# Mutating a minibinder against a thioredoxin domain-containing protein

The target, a thioredoxin domain-containing protein or one domain of it: MSRVVSIKVVYAKWCPHCNPLTLEAMKKASSELGAKLELYDIDNPEQVKVADRLVEKYGEWSEDYVIPQVFFEYDDGKVEHVLTGQRTGVSATRQKIEELLKSEKYAKLKSAVQR

The starting 87-residue minibinder: QEARVFIIRVPLREGGREERYSAALEENEDGSVTVILSERLKEVLRRRPKAAKRVRRQIKQRVLARLEASGEEISESLREYLERVLQ

Folding the sequences together gives this model.
Amino acid sequence: MSRVVSIKVVYAKWCPHCNPLTLEAMKKASSELGAKLELYDIDNPEQVKVADRLVEKYGEWSEDYVIPQVFFEYDDGKVEHVLTGQRTGVSATRQKIEELLKSEKYAKLKSAVQR
Amino acid sequence: QEARVFIIRVPLREGGREERYSAALEENEDGSVTVILSERLKEVLRRRPKAAKRVRRQIKQRVLARLEASGEEISESLREYLERVLQ
């Protein structure tokens, strides 16, 4: 099983689905996986260029794409889209985060770090 | 009714360059509607208050386009907000 080397989060500071909800969860995931946490603020002119490329290449792209979007980068260079915020409400986004962090896949990624 | 959030990226020309500025429209569980403007967008509107009408039209149009594309319903309070506050 490949190791996660970075967690990439596309976000905005004013978005209640992002801050604090997703950011705190991904800080925890970064610690648990030993992965670098990379934050890309869509309101930062330089960072948004990276955010747009990440979402376009790996994520759920549209001209008005939903945030947050989260990606795991693995040590073999692959990038996996693992989370998109839910337009239907912050509680729905919380549920998606919980599903990710409680998944068997995530548990295996955590175990790989301890080995 | 569940809360819904619409992310909008408004294109505006600044110094001969088109930049995109972020905003959100949040429809809360109680039916109230809130617009959140990014700090960059607020700064532009402070300098160019006449752009506010264009920004409001862009937010309205993009929310309506998203609802039409998804087939989601327009609540009465959202419709009233889009037609009366964001015109």

The site consisted mostly of target loops. Trp14, Cys15, Pro16 and His17 offered a largely nonpolar surface, as did Ile42, Tyr65 and Ile67. The target's charged residues there were Asp43, Asp52, Glu63, Asp64 and Arg87. The binder met this site with three strands, two helices and nearby loops.

All structures here were modelled, and the binding outcomes are predictions from those models, not measurements. Each mutant was made from, and compared with, the best design so far. Mutated positions always belong to the binder.

## Ile7 to Val

Ile7, in the first strand, rested against target Trp14 and Ile67. With Val there, the mutant ranked worse than the starting design. Its placement on the target was uncertain, but losing a methyl group may have loosened the packing in this background.

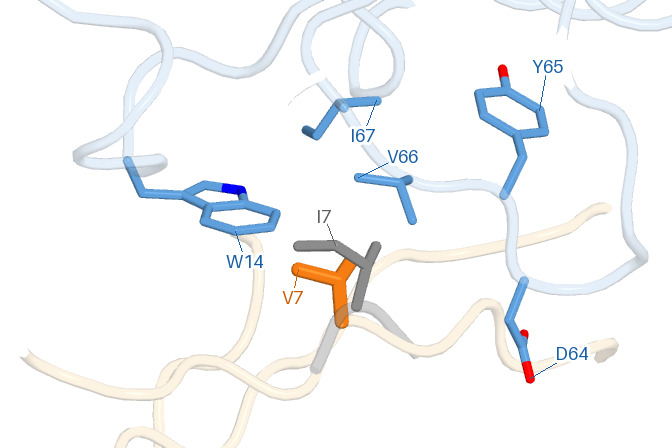
Ile7 to Val, with the old side chain gray, the new one orange, and target residues including Trp14 and Ile67 blue. These views use one predicted model apiece and draw its polar contacts as dashes; only those that persist from model to model count as bonds in the text.

## Ala24 to Val

Ala24, in the second strand, lay against target Trp14. Predicted affinity was far lower with Val, and no reliable complex emerged. There was probably too little room beside the indole ring for a branched side chain.

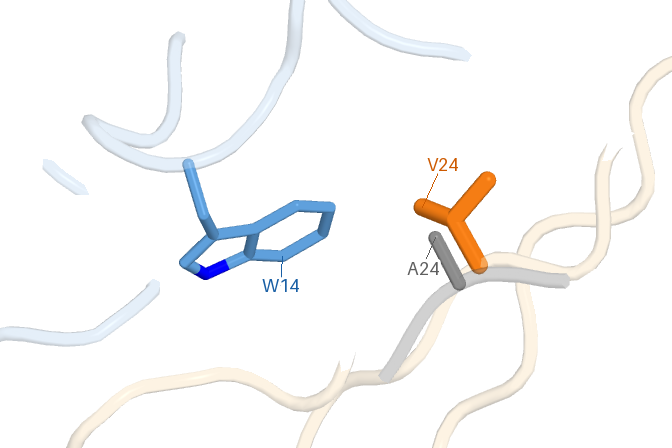
Ala24 to Val beside target Trp14.

## Ile8 to Leu, Ile36 to Lys and Arg62 to Glu

Ile8 grazed target Asp64, Ile36 in the third strand contacted target Trp14, and Arg62 in the second helix formed salt bridges with target Glu63 and Asp64. This mutant was a much poorer predicted binder and could not be placed with confidence. A charge against the tryptophan or an acid facing other acids could each be costly, though neither was tested alone.

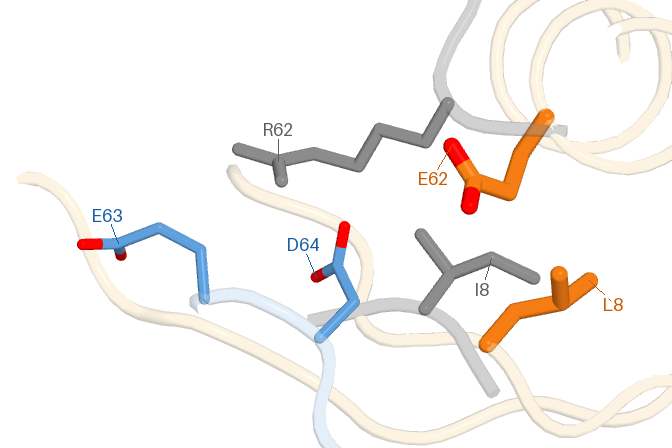
Arg62 to Glu and Ile8 to Leu with target Glu63 and Asp64.

## Glu72 to Thr

Glu72 reached from a loop to form a salt bridge with target Arg87. The Thr mutant underperformed in silico. Its binding mode was unresolved, but a short, neutral side chain would be expected to give up that charge pairing.

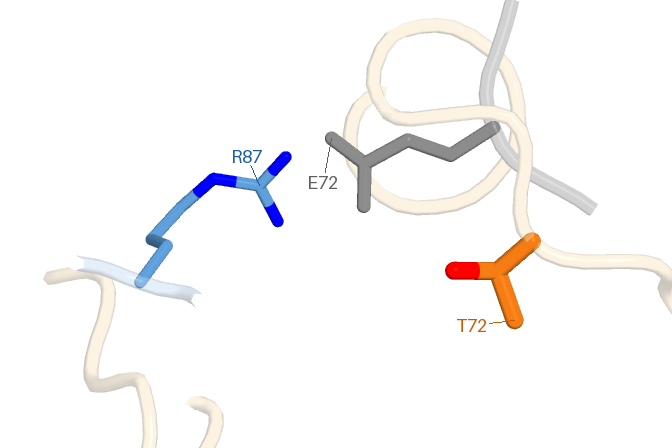
Glu72 to Thr near target Arg87, overlaid on the earlier design's pose.

## Arg4 to Tyr, Arg20 to Lys and Ala23 to Val

All three made only glancing contact: Arg4 with target Arg87 and Thr88, Arg20 with target Glu63, and Ala23 with target Trp14. The mutant ranked far worse and gave no dependable complex. Those faint contacts did not explain so large a loss.

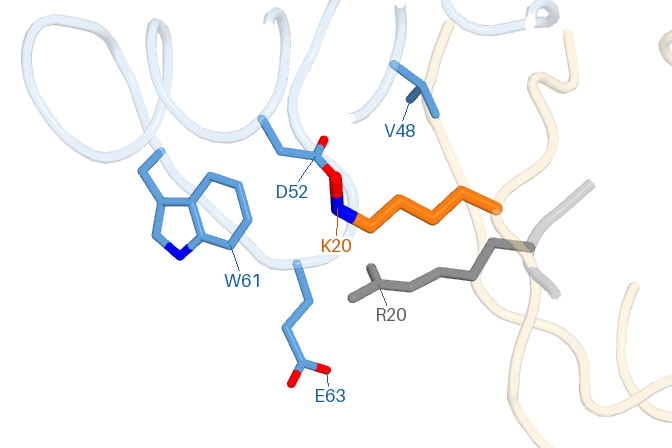
Arg20 to Lys with target Val48, Asp52, Trp61 and Glu63.

## Ser22 to Asn, Ser38 to Tyr and Arg40 to His

Both serines touched target Trp14, and Ser22 also hydrogen-bonded to target Asp43. Arg40, in the first helix, lay against target Asp43 and Pro45. Predicted affinity fell steeply, and the binder's position was uncertain. Larger residues in place of the serines may have crowded this patch, although the loss of Arg40 could also have mattered.

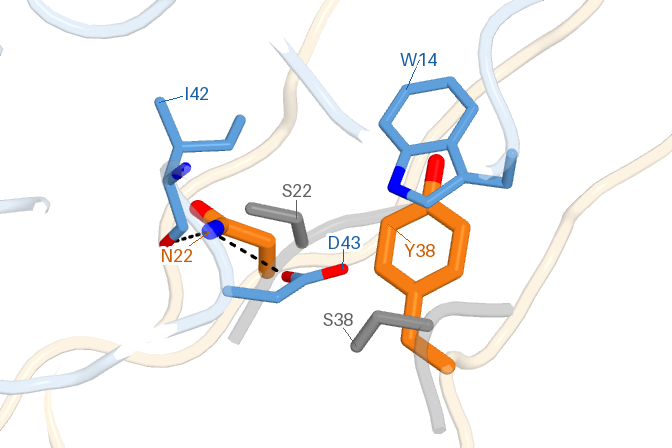
Ser22 to Asn and Ser38 to Tyr with target Trp14, Ile42 and Asp43.

## Val5 to Met

Val5, in the first strand, touched target His17 and shared a backbone hydrogen bond with target Arg87. The Met mutant was a better predicted binder and became the best design so far.

Met5 kept both interactions and also reached target Cys15 and Pro16. Its longer, flexible side chain probably covered nonpolar surface that Val could not. Elsewhere, binder Arg20 gained a salt bridge with target Glu63.

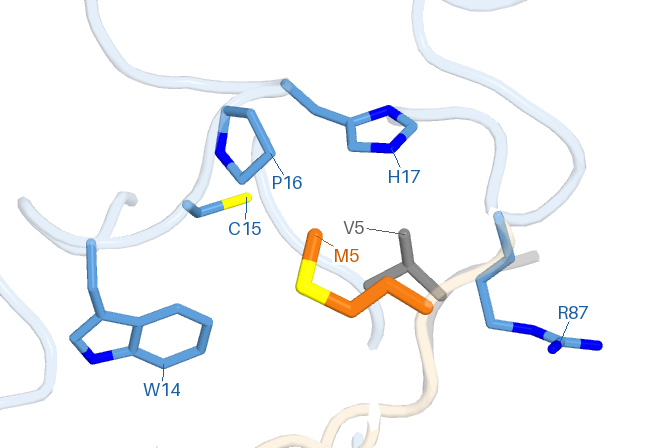
Val5 to Met with target Trp14, Cys15, Pro16, His17 and Arg87.

## Ile8 to Arg and Ala24 to Glu

Ile8 lightly brushed target Asp64, while Ala24 sat against target Trp14. This pair underperformed badly in silico, leaving no trustworthy structure. A large, charged residue at position 24 would fit the crowding suspected with Val, but Arg8 may have contributed too.

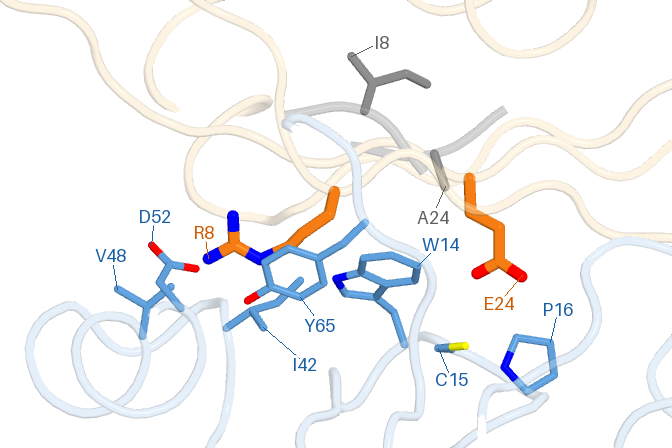
Ile8 to Arg and Ala24 to Glu overlaid on the earlier pose, with target residues including Trp14, Asp52 and Tyr65.

## Ile7 to Val and Arg9 to Phe

Ile7 now contacted target Val66 and Ile67. Arg9, on the same strand, formed a salt bridge with target Asp52, leaned on target Tyr65 and made a backbone hydrogen bond to target Asp64. The mutant ranked better, and both mutations were carried forward.

Phe9 kept the backbone bond and nestled against target Ile42, Asp64 and Tyr65, while Val7 touched target Trp14. Binder Arg20 switched from target Glu63 to Asp52, so the design may have gained aromatic packing while replacing the lost salt bridge. Val7 had been unfavorable alone, which points toward Phe9, but the background had changed and neither mutation could be credited separately.

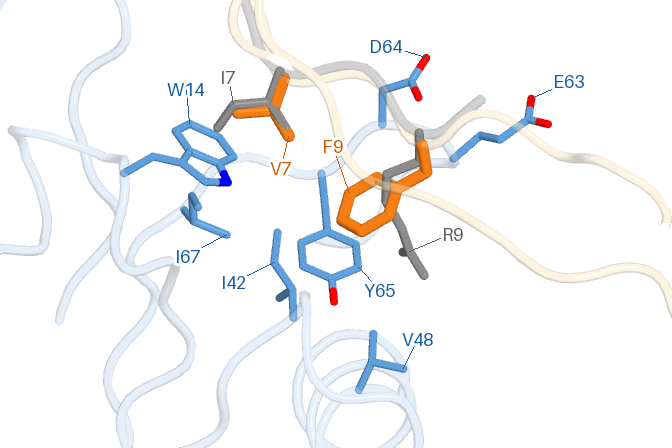
Arg9 to Phe and Ile7 to Val with target residues including Trp14, Ile42, Asp64 and Tyr65.

## Met5 to Gln, Phe9 to Val and Ser38 to Glu

In the current model, Met5 covered target Trp14, Cys15 and His17, and Phe9 covered target Ile42, Asp64 and Tyr65. Ser38 skimmed target Trp14 and Asp43. Predicted affinity was much lower, with no convincing placement. Possible causes included a more polar residue at position 5, less bulk at 9, and a negative charge near target Asp43.

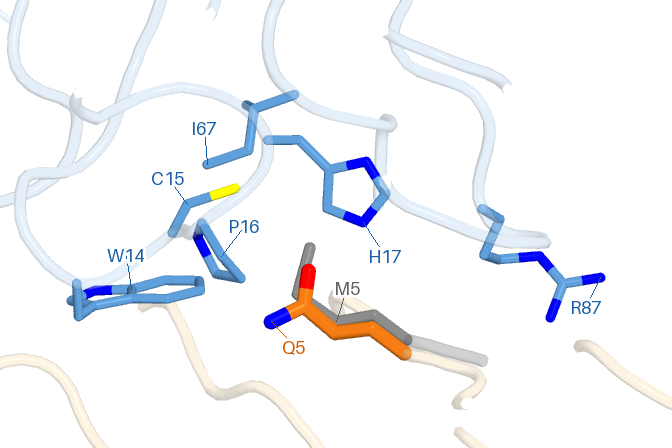
Met5 to Gln overlaid on the earlier pose, with target residues including Trp14, Cys15, Pro16 and His17.

## Ala24 to Gly

The methyl group of Ala24 still rested on target Trp14. Without it the mutant ranked about the same, and Ala was retained. Gly24 hardly reached the ring, suggesting that this position needed smallness more than the contact itself.

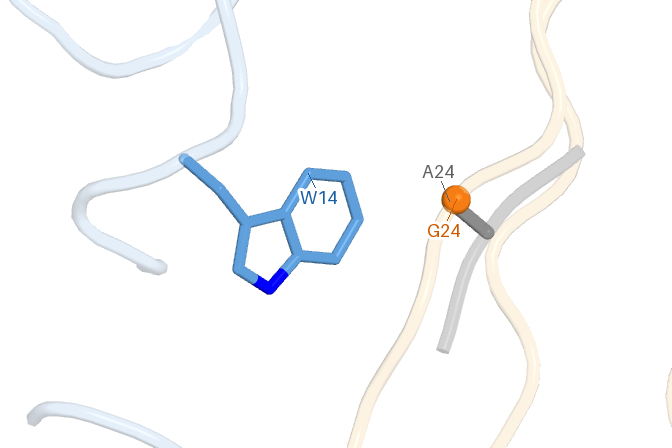
Ala24 to Gly beside target Trp14.

## Arg4 to Asn

Arg4, in the loop before the first strand, had only marginal contact with target Arg87. The Asn mutant was a poorer predicted binder. Asn4 did gain a hydrogen bond to target Arg87, so the contacts did not account for the result.

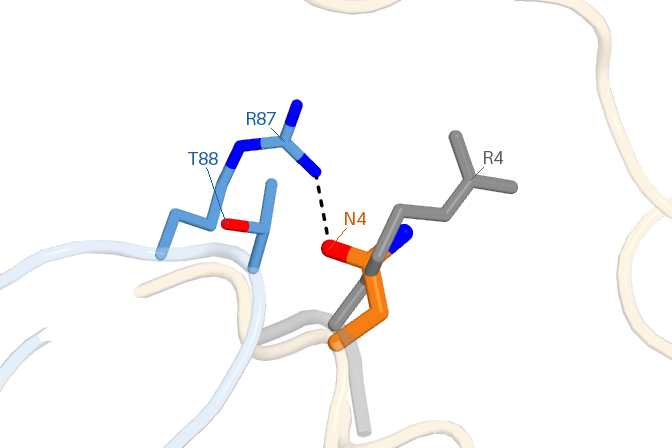
Arg4 to Asn with target Arg87 and Thr88.

## Ala3 to Gly, Ala24 to Gly and Arg66 to Thr

Ala3 brushed target Arg87, Thr88 and Gly89, and Ala24 touched target Trp14. Arg66, in the second helix, hydrogen-bonded to the backbone of target Asp64 and sat near target Arg87. The mutant outperformed the best design so far in silico, and all three mutations were kept.

The new residues made only light contact, while binder Arg4 settled against target Arg87 and binder Met5 regained target Pro16. Relief of repulsion between binder Arg66 and target Arg87 was a plausible reason. Gly24 alone had been neutral, but the effects of Gly3 and Thr66 were not separated.

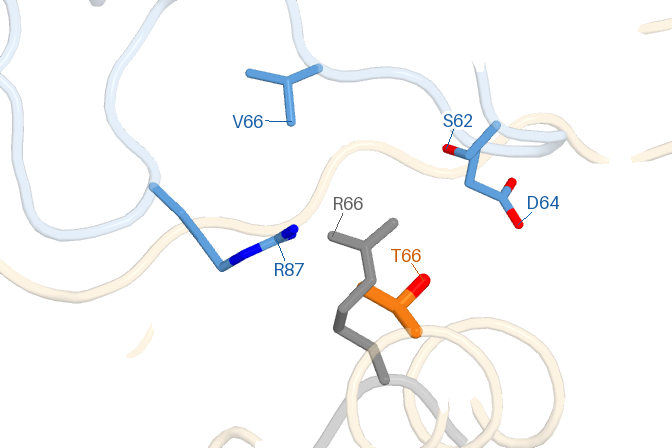
Arg66 to Thr with target Ser62, Asp64, Val66 and Arg87.

## Phe9 to Ile and Ser22 to Asn

Phe9 lay against target Ile42, Asp64 and Tyr65. Ser22, in the second strand, hydrogen-bonded to target Trp14 and Asp43 and touched target Ile42. The mutant ranked far worse.

Ile9 only grazed target Glu63 and Asp64. Asn22 hydrogen-bonded to target Ile42 and Asp43 but no longer met Trp14. Binder Met5 also traded its backbone partner, target Arg87, for Ile67, suggesting that the first strand had shifted as packing was lost.

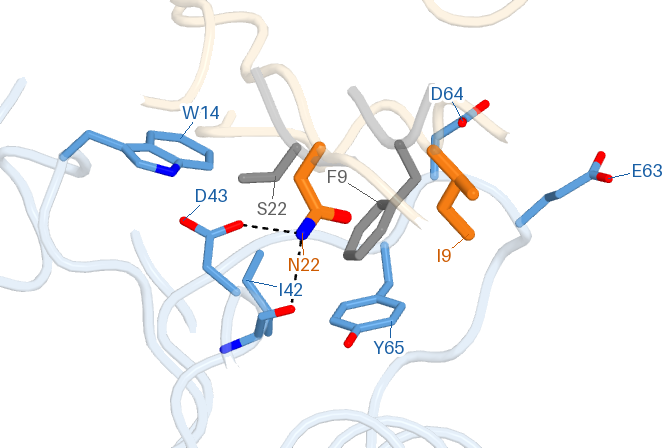
Ser22 to Asn and Phe9 to Ile with target residues including Trp14, Ile42, Asp43 and Tyr65.

## Ile8 to His

Ile8, in the first strand, scarcely contacted target Asp64. Predicted affinity was far lower with His. The new ring touched and hydrogen-bonded to that aspartate, but binder Arg62 lost its packing there and binder Met5 lost target Trp14. Every mutant that replaced Ile8 fared poorly, so Ile may have helped hold the strand in position.

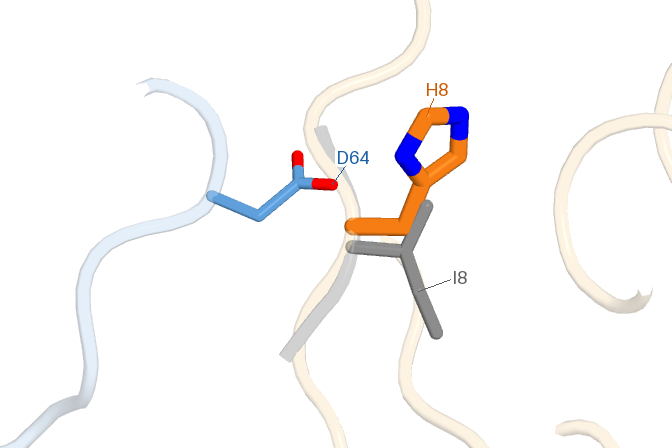
Ile8 to His beside target Asp64.

## Arg62 to Leu

Arg62 formed salt bridges with target Glu63 and Asp64 and lay against the latter. The Leu mutant was a far poorer predicted binder. Leu62 still touched target Asp64 but could not pair with either acid. Positive charge therefore seemed to matter here, consistent with the earlier mutant containing Glu62.

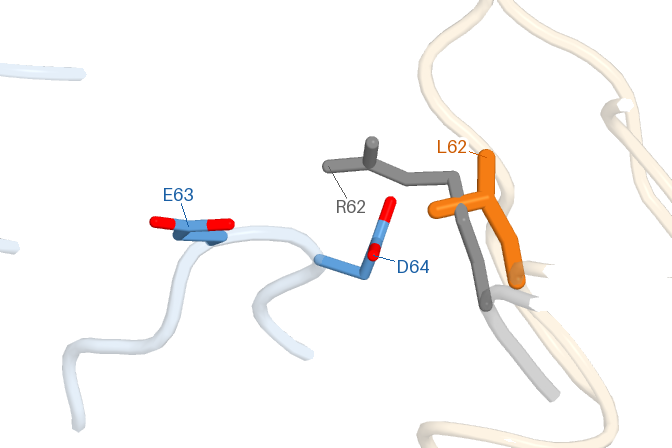
Arg62 to Leu with target Glu63 and Asp64.

## Ser38 to Leu

Ser38, in a loop, now sat against target Asp43. The Leu mutant underperformed by a wide margin in silico. Leu38 kept that contact, but binder Ser22 lost both its hydrogen bond and its packing with target Trp14. Extra bulk probably disturbed the neighboring fit, as it may have with Tyr and Glu at this position.

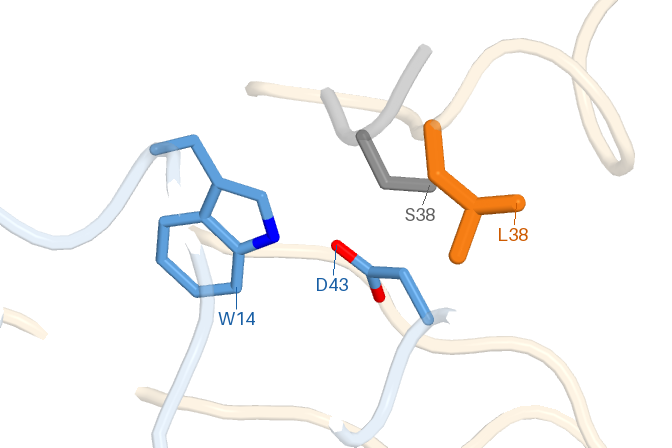
Ser38 to Leu with target Trp14 and Asp43.

## Glu26 to Phe

Glu26, in the second strand, had no consistent contact with the target. Predicted affinity was higher with Phe, and the mutation was kept.

Phe26 lay against target Trp14 and Pro16, whose rings are natural partners for an aromatic side chain, and probably helped by extending the nonpolar interface. Binder Gln1 gained contact with target Pro16 and a backbone hydrogen bond with target Val90. Binder Met5 gave up target Trp14 and Pro16 but added a hydrogen bond to target Arg87, against which binder Arg4 no longer packed.

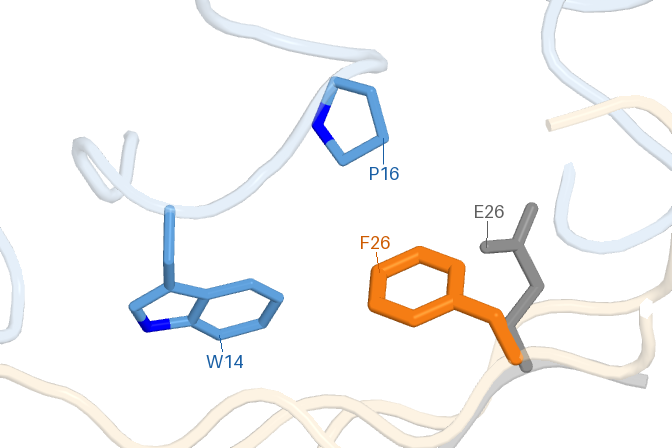
Glu26 to Phe with target Trp14 and Pro16.

## The resulting design

The Phe26 mutant was the best overall: QEGRMFVIFVPLREGGREERYSAGLFENEDGSVTVILSERLKEVLRRRPKAAKRVRRQIKQRVLATLEASGEEISESLREYLERVLQ

It carried Ala3 to Gly, Val5 to Met, Ile7 to Val, Arg9 to Phe, Ala24 to Gly, Glu26 to Phe and Arg66 to Thr. It ranked far better than the starting design, and its interface was predicted with confidence.

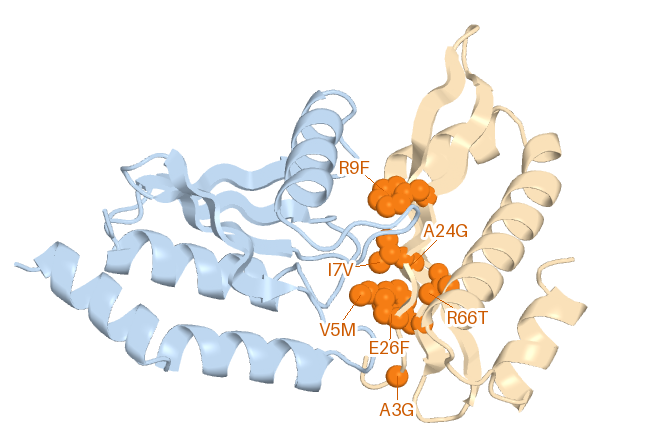
The whole final complex, with the target pale blue, the binder pale orange, and side chains that differ from the start as orange spheres.

## What this target wants from a binder

The predictions favored nonpolar coverage of the target's loops: binder Met5 on target Cys15 and His17, binder Phe26 on target Trp14 and Pro16, and binder Phe9, introduced together with Val7, on target Ile42 and Tyr65. Each improved design also kept the backbone bond between binder position 5 and target Arg87.

They also favored complementary charges, with binder Arg62 facing target Glu63 and Asp64, and binder Glu72 facing target Arg87. Pairing binder Arg20 with target Asp52 and leaving binder position 66 neutral fitted that pattern, on less direct evidence.

Near target Trp14 and Asp43, the models preferred small binder residues: Gly or Ala at 24, Ser at 38 and probably Ser at 22. They argued against adding bulk there, removing the salt bridges at 62 and 72, or replacing binder Arg4 and Ile8, where even a new hydrogen bond came with lower predicted affinity.